A nanobody against a Streptomyces lipocalin-like protein

The starting design was a 114-residue nanobody set against the β-strands and adjoining loops of a lipocalin-like domain-containing protein from Streptomyces. Nothing was measured experimentally; all structures and binding effects are computational predictions.

Target sequence: MDKASQPTADPLLLAGTWKLLSLTSTEKGETTHPLGEDAHGQIMYTMDGCLSAQIGGSGGYIGYAGRYEFHNDVVVHHTIVGSTPQWENAALSRTVEFRDGLLILRAEPSNGLPAVTVVWKRLGR

Starting nanobody: QVQLQESGGGLVQAGGSLRLSCAASGSDVSGLAMGWYRQAPGKQREFVAISTKDLEVYAGSVKGRFTISRDNAKNTVYLQMNSLEPEDTAVYYCNVIKGYDEYWGQGTQVTVSA

Predicted complex (target, then binder):
């Protein structure tokens, strides 16, 4: 029964396929490209609450899949499988900004880790 | 499998406070997000707050009045509810998502009288 279903995140804003435009990290005012300036990839969000993200480049590879929920301007990625242990069975929070047809996801600096910004362009719904 | 048990609900007058607890058992949830939702009679369940390792997010209607917090050693999440209003009356549910599974408690009733 749908009576106990979780409140709807607004999946219409995220749902679809997005291609990577950039993945950058900022530390002490310096911007770097952890996976290389050639980083490329894809993230998909489904209307029923699943996601898959794959990003690769000369500097390495990050991949994971699982479920998501979206509240206000924060998306939480609940990962099941990932390219390394840090990306498995975790809850990854990202702030969300929509700008000029772009999806901008940011991870705040935490525990000595730098801020990360990932910019996506919609490929389809 | 995760089991969730809420507690701390009750009857309170407007302007009062309550603290809800949600204890998780059956699995360690310290790396997962834990949330609070509520459902008033005749309404859909709605988001209240979620706690992750890095962020807490609140529904606009409760921001500034409610605070979510965690005690990972006790595998427990809390919701401190201050300045309660009659519209906060609802059954409050705790949840966690682990993998593909959604786990929910049975809920605790909060009733705020004018």
């Amino acid at each position: 029964m749908d009576k106990a279903s979780q409140p709807t995140a607004d999946p219409l804003l995220l749902a679809g396929t997005w291609k990577l435009l950039s993945l950058t990290s900022t530390e002490k005012g310096e911007t770097t490209h952890p996976l290389g300036e050639d980083a490329h990839g894809q993230i998909m969000y489904t209307m029923d609450g699943c996601l898959s993200a794959q990003i690769g480049g000369s500097g390495g590879y990050i991949g994971y899949a699982g479920r998501y929920e979206f509240h206000n301007d924060v998306v939480v990625h609940h990962t099941i499988v990932g390219s390394t242990p840090q990306w498995e069975n975790a809850a990854l929070s990202r702030t969300v900004e929509f700008r000029d047809g772009l999806l901008i996801l940011r991870a705040e600096p935490s525990n000595g880790l730098p801020a990360v910004t990932v910019v996506w362009k919609r490929l389809g719904r | 499998q995760v089991q969730l048990q809420e507690s701390g609900g009750g009857l309170v007058q407007a302007g009062g406070s309550l603290r809800l607890s949600c204890a998780a058992s059956g699995s360690d949830v310290s790396g997962l997000a834990m949330g609070w939702y509520r459902q008033a009679p005749g309404k859909q369940r709605e988001f209240v707050a979620i706690s992750t390792k890095d962020l807490e997010v609140y529904a606009g209607s409760v921001k500034g009045r409610f605070t979510i917090s965690r005690d990972n050693a006790k595998n427990t999440v809390y919701l401190q509810m201050n300045s309660l209003e009659p519209e906060d009356t609802a059954v409050y549910y705790c949840n966690v998502i682990k993998g593909y599974d959604e786990y929910w408690g049975q809920g605790t009733q909060v009733t705020v009288s004018a």

Numbering is sequential along each chain, without an antibody numbering scheme. In CDR2, T52 packed on target V76 and hydrogen-bonded to S93, while D54 hydrogen-bonded to target S110. Binder L55 and V57 lay against target V74, and the Y58 backbone bonded to target N72. From CDR3, I97 rested on target E69 and H78, Y100 touched target I80, and E102 formed a salt bridge with target R67. Framework Y37 and F47 met target H71, and G31 in CDR1 shared a backbone hydrogen bond with target A91. This design served as the first running best.

The first mutant combined T52→W with Y100→L, replacing the binder's contacts with target V76 and S93 and with I80. Under these changes, predicted affinity went down sharply. No reliable pose emerged. Tryptophan may have been too large for the threonine's place, but either change could have been responsible.

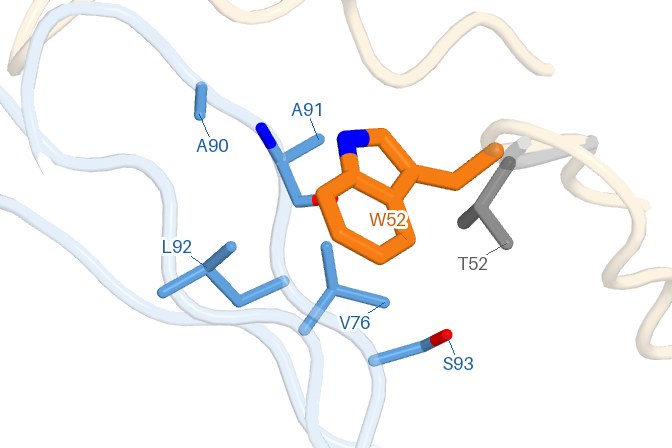
T52→W laid onto the earlier pose near target V76 and S93, with the old side chain gray, the new one orange and target residues blue. Each close-up shows one of several predicted models, with close polar atoms joined by dashes; some don't hold up in repeat predictions, and the text doesn't count them.

The next paired T52→Q with V57→L, whose valine had packed on target H71, N72 and V74. In comparison to the running best, this binder showed a large loss of predicted affinity. It could not be placed with confidence. Both new side chains are longer and may have crowded the CDR2 interface.

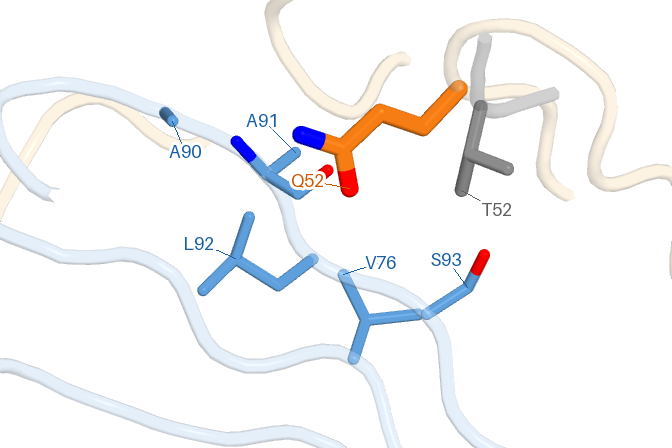
T52→Q laid onto the earlier pose near target V76 and S93.

T52→H was then joined by E102→N, at the CDR3 residue paired with target R67. For this variant, computed affinity fell steeply. Its pose was uncertain. Asparagine cannot form a salt bridge and histidine is bulkier than threonine, so there were two plausible causes.

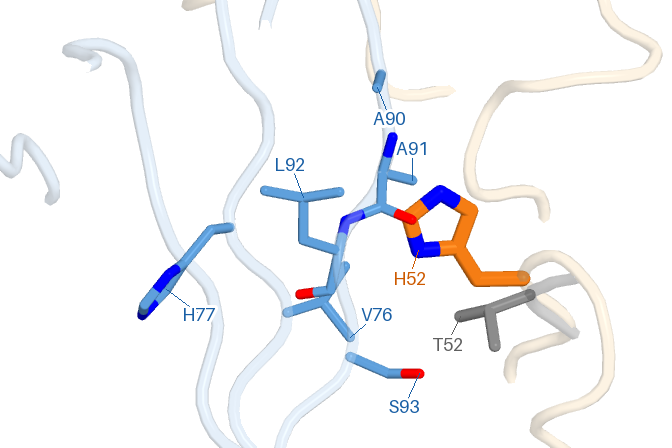
T52→H laid onto the earlier pose near target V76, H77 and S93.

E56→T altered a CDR2 residue with no steady target contact. Under this change, predicted affinity held about steady. The threonine found no partner either, which probably explains the indifference, and the starting design was retained.

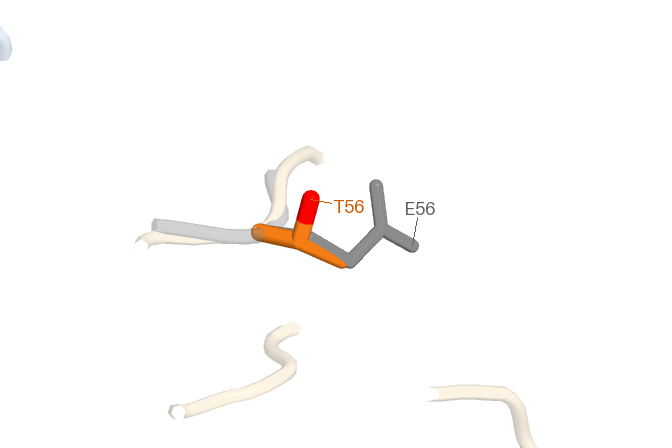
E56→T, with no target residue close enough to be drawn.

I97→N replaced the CDR3 isoleucine lying on target E69 and H78. Compared with the running best, the binder showed a large loss of modelled affinity. No dependable pose remained. Even charged and polar residues offer carbon surfaces for packing, and isoleucine probably covered these better than a small amide could.

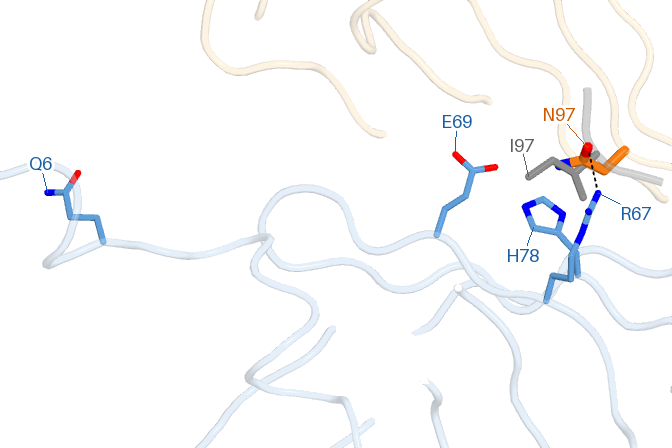
I97→N near target R67, E69 and H78.

Another mutant carried I50→N and Y58→F in CDR2. I50 had only grazed target E69, H71 and V76, and Y58 had bonded to target N72 through its backbone. For this variant, predicted affinity rose, and it became the running best. The pose shifted, yet N50 grazed the same residues and F58 kept the bond, which needs no side-chain hydroxyl. Asparagine may suit the polar surroundings of E69 and H71, but the contacts did not explain the gain or assign it to either change.

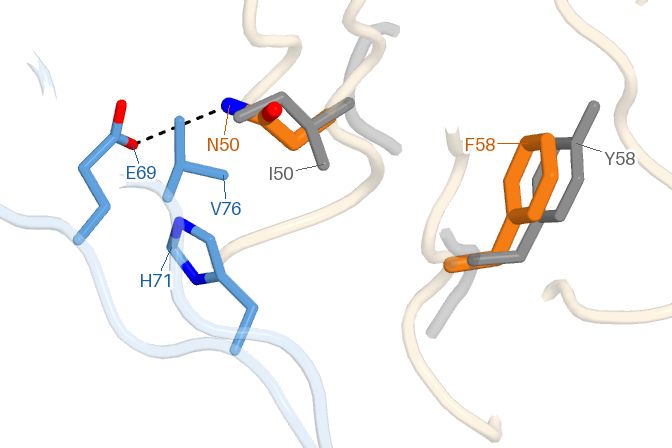
I50→N and Y58→F, with target E69, H71 and V76.

On this new background, L32→Y was combined with T52→H. L32 in CDR1 had brushed target A91, and T52 still met target V76 and S93. Under the pair, expected affinity went far down. The complex had no well-defined arrangement, possibly because one or both rings lacked room.

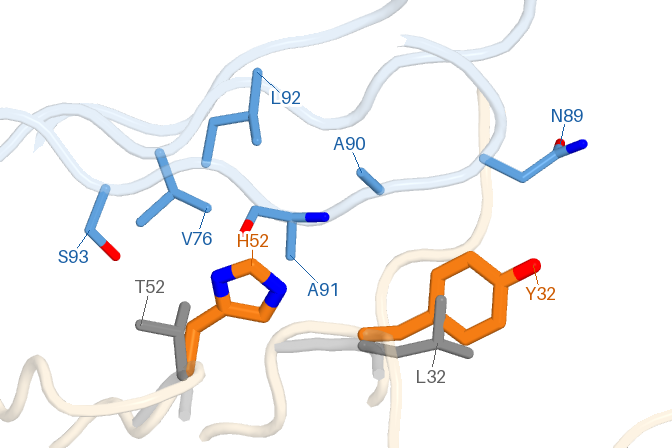
T52→H and L32→Y laid onto the earlier pose near target V76, A91 and S93.

T52→V came next, together with L55→F, whose leucine now packed on target S93. Relative to the running best, this binder showed a large loss of predicted affinity. Its placement was unresolved. Valine is nearly the shape of threonine but lacks the hydroxyl, hinting that the bond to S93 mattered, although the larger phenylalanine could also have been responsible.

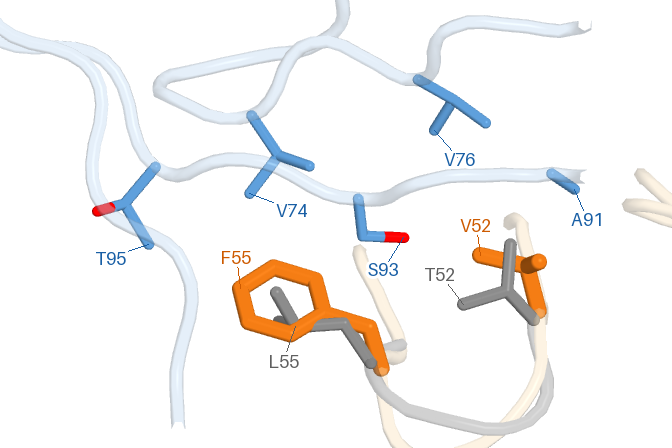
L55→F and T52→V near target V74, V76, S93 and T95.

K53→T was tested with I97→N. K53 in CDR2 had lightly touched target S110 and N111, while I97 packed on target E69 and H78. For this variant, computed affinity fell. T53 hydrogen-bonded to the backbone of target A91, and N97 bonded to target E69 while still touching H78. However, D54 lost its bond to target S110, and V57 left target H71 and N72. The new hydrogen bonds apparently did not repay those losses.

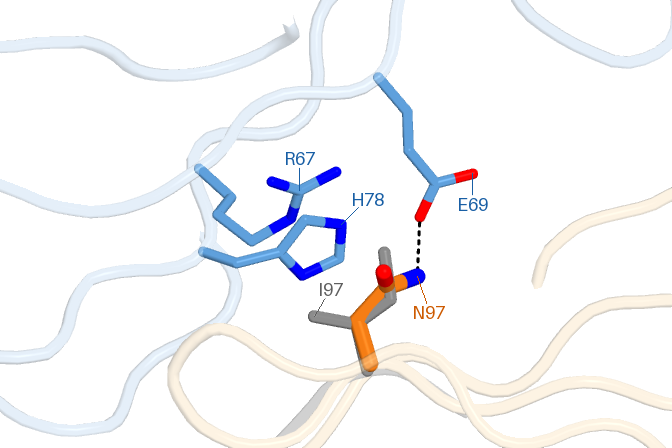
I97→N with target R67, E69 and H78.

D101→N removed a charge from a CDR3 residue that had no lasting target contact. Under this change, predicted affinity was essentially unaltered. The asparagine also stayed clear of the target, suggesting that the charge mattered little, and the change was not kept.

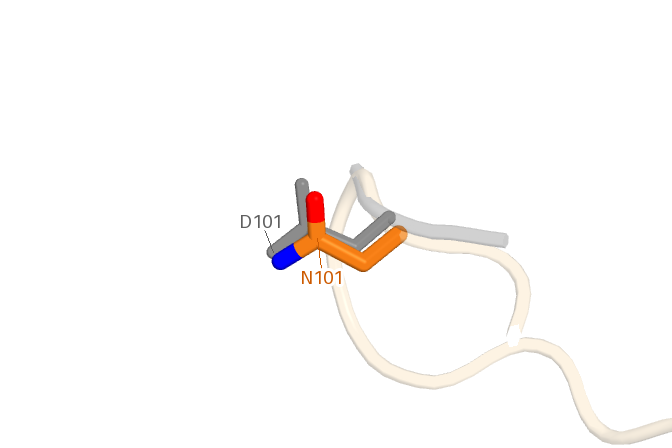
D101→N, with no target residue near enough to be shown.

T52→I was made alone, at the threonine contacting target V76 and S93. In comparison to the running best, the binder showed a severe loss of modelled affinity. No convincing pose was found, and here position 52 alone was responsible. Every replacement tried had removed the hydroxyl, and most had added bulk, so the site probably needed a compact hydrogen-bonding partner for S93.

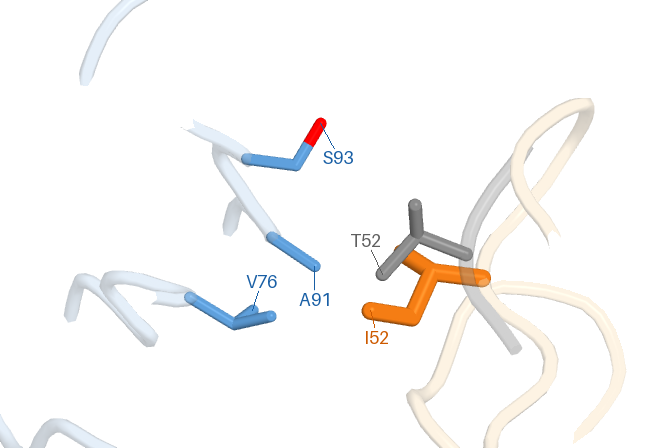
T52→I near target V76, A91 and S93.

G31→I added a side chain in CDR1, where glycine by now only skimmed target A90 and A91. For this variant, predicted affinity rose, making it the running best. I31 itself scarcely reached A91. Elsewhere, L55 gained packing on target T95 and the I97 backbone bonded to target H78, while T52 lost its packing on target V76. The benefit was probably indirect, perhaps because replacing a flexible glycine changed how the loops sat.

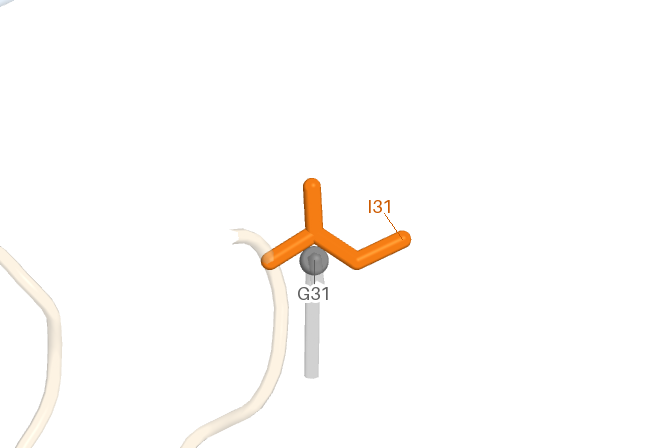
G31→I, with no target residue close enough to be drawn.

I97→H replaced the isoleucine that packed on target E69 and H78 and now also made that backbone bond. Under this change, expected affinity went down. H97 hydrogen-bonded to E69 and touched H78, but the backbone bond disappeared and the pose shifted. Binder N50, T52 and L55 lost packing on target H71, S93 and R94, respectively, although T52 regained V76. Like asparagine, histidine seemed a poor substitute for nonpolar packing here.

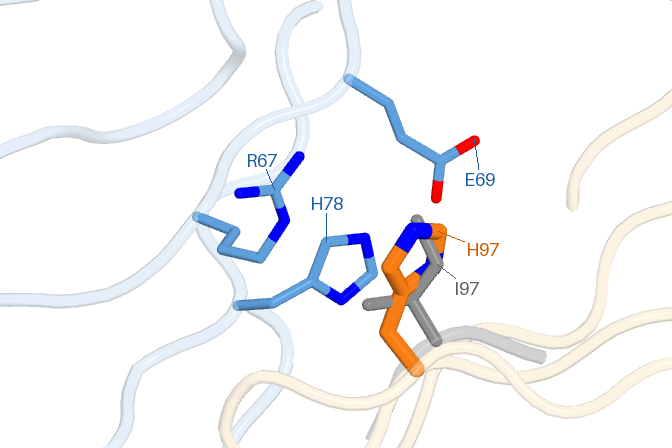
I97→H near target R67, E69 and H78.

K53→L exchanged the lysine at the edge of target S110 and N111. Compared with the running best, this binder showed a loss of predicted affinity. L53 made no steady contact. CDR1 gained contacts with target A90 and A91, but D54 lost its bond to target S110, and N50 and T52 lost packing. Despite its light touch, the lysine may have helped hold CDR2 against the S110 loop.

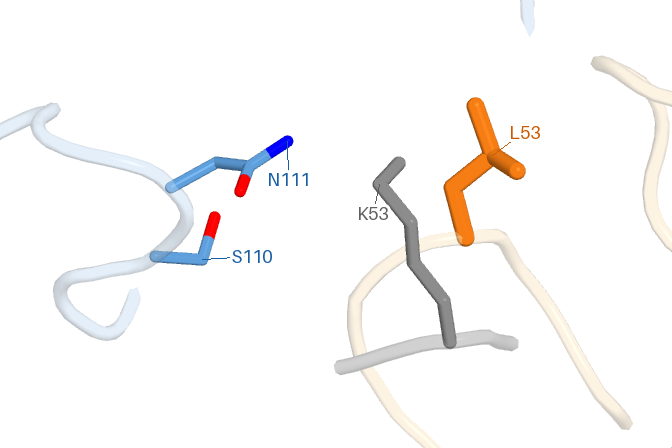
K53→L beside target S110 and N111.

The following mutant combined K53→D at that same lysine with V57→T, at the valine covering target H71, N72 and V74. For this variant, computed affinity fell sharply. D53 had no steady partner, and T57 retained only V74. Binder Y37 gained contact with target H71, but N50, T52 and L55 all lost packing. Either the charge reversal or the more polar residue at 57 might have unseated CDR2.

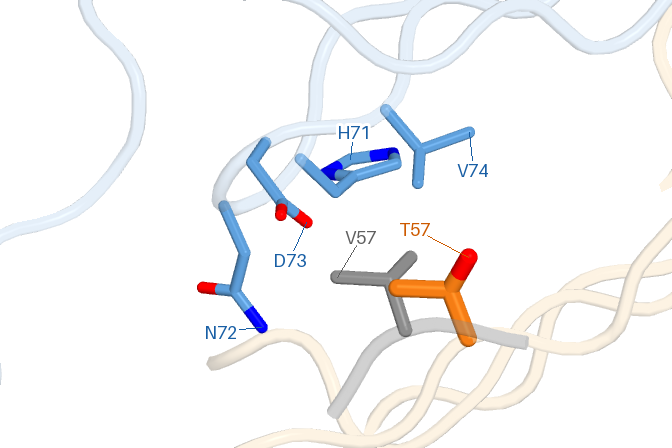
V57→T near target H71, N72 and V74.

L32→Y and A33→T enlarged neighbouring CDR1 residues. Both had lightly touched target A91, and A33 had also approached target V76 and H78. Under these changes, predicted affinity went down greatly. The binder had no credible pose. Light contact need not mean spare room, and crowding at either position was possible.

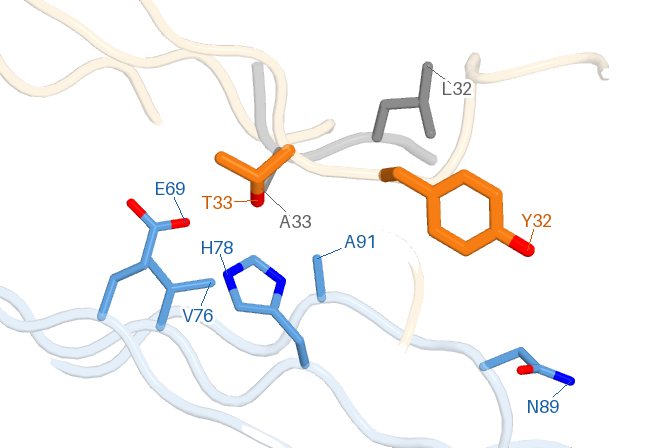
A33→T and L32→Y near target V76, H78 and A91.

T52→H was paired with V57→Q, changing the binder's contacts with target S93 and with H71, N72 and V74. Against the running best, this mutant showed a large loss of modelled affinity. The pose was again indeterminate. Losing the threonine may have been enough, so little could be learned about glutamine at 57.

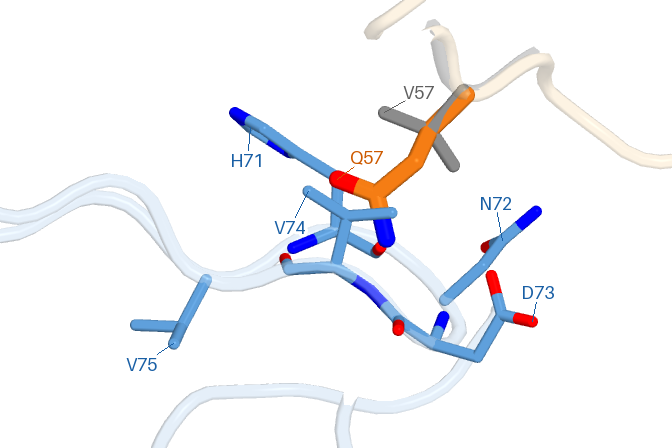
V57→Q laid onto the earlier pose near target H71, N72 and V74.

V57→I added a single carbon to the valine resting on target H71, N72 and V74. For this variant, predicted affinity fell steeply. The pose shifted and I57 kept only V74. L55 came away from target R94 and T95, and I97 lost its backbone bond to target H78. Together with the leucine, threonine and glutamine mutants, this suggested a close fit that favored valine's size and nonpolar character.

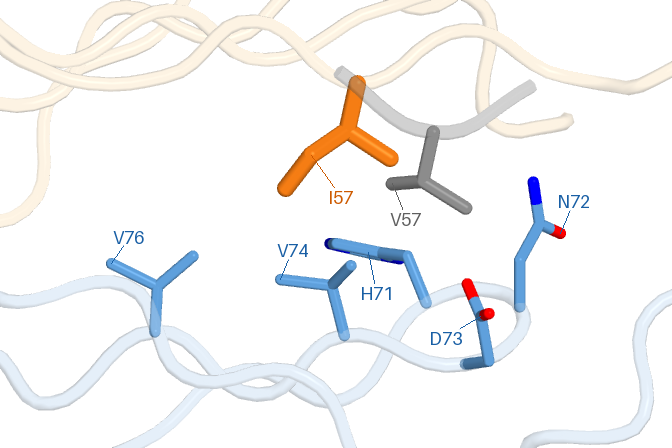
V57→I near target H71, N72 and V74.

E56→T was revisited alongside E102→D. E56 now grazed target V74, and E102 formed the salt bridge with target R67. Under this pair, predicted affinity went up, giving a new running best. T56 had no steady contact, D102 preserved the salt bridge, and I97 no longer packed on target E69. A shorter acid may hold the bridge with less flexibility. However, E56→T had been neutral only on an earlier background, so the gain could not be assigned to E102→D alone.

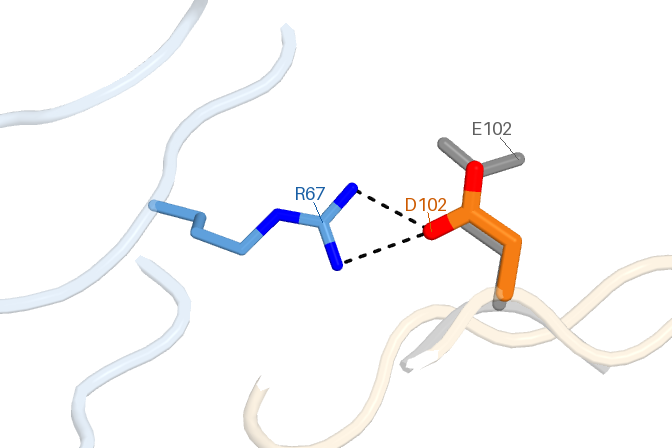
E102→D beside target R67.

This mutant was the best overall, carrying G31→I, I50→N, E56→T, Y58→F and E102→D. Its predicted affinity was far above that of the starting design, although the modelled interface was only moderately certain.

Final nanobody: QVQLQESGGGLVQAGGSLRLSCAASGSDVSILAMGWYRQAPGKQREFVANSTKDLTVFAGSVKGRFTISRDNAKNTVYLQMNSLEPEDTAVYYCNVIKGYDDYWGQGTQVTVSA

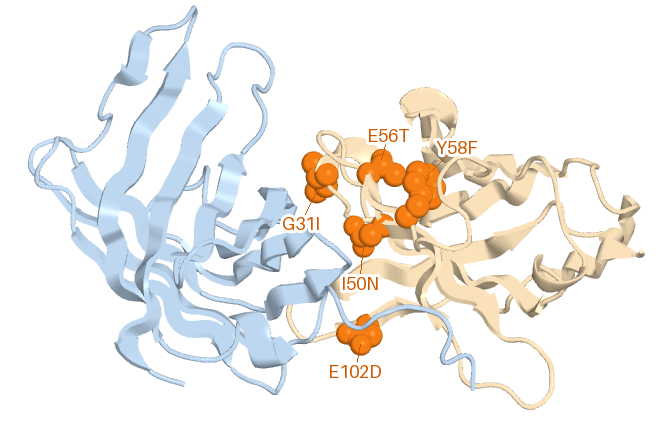
The whole final complex, with the target pale blue, the binder pale orange and the side chains that differ from the start as orange spheres.

For this target, the predictions favored a closely fitted CDR2. They called for threonine at binder position 52 to hydrogen-bond with target S93, and valine at 57 to cover target H71, N72 and V74. In the best design, L55 packed along target S93, R94, T95 and E108, while K53 and D54 both hydrogen-bonded to target S110. Polar N50 bonded to target E69, the F58 backbone held target N72, and framework F47 lay on target H71. In CDR3, the predictions favored nonpolar isoleucine at 97, packed on target R67 and H78, and a short acid at 102 opposite R67, with Y100 resting on target I80. Isoleucine was also preferred to glycine at 31, despite little direct contact.

The predictions weighed against enlarging binder positions 52 or 57, removing the hydroxyl at 52, replacing K53, or making 97 polar, even when that added a hydrogen bond. Extra bulk at 32 and 33 was suspect, though never tested alone. Positions 56 and 101 tolerated the changes tried, and the like charges of binder E46 and target D2 remained an untested possible source of repulsion.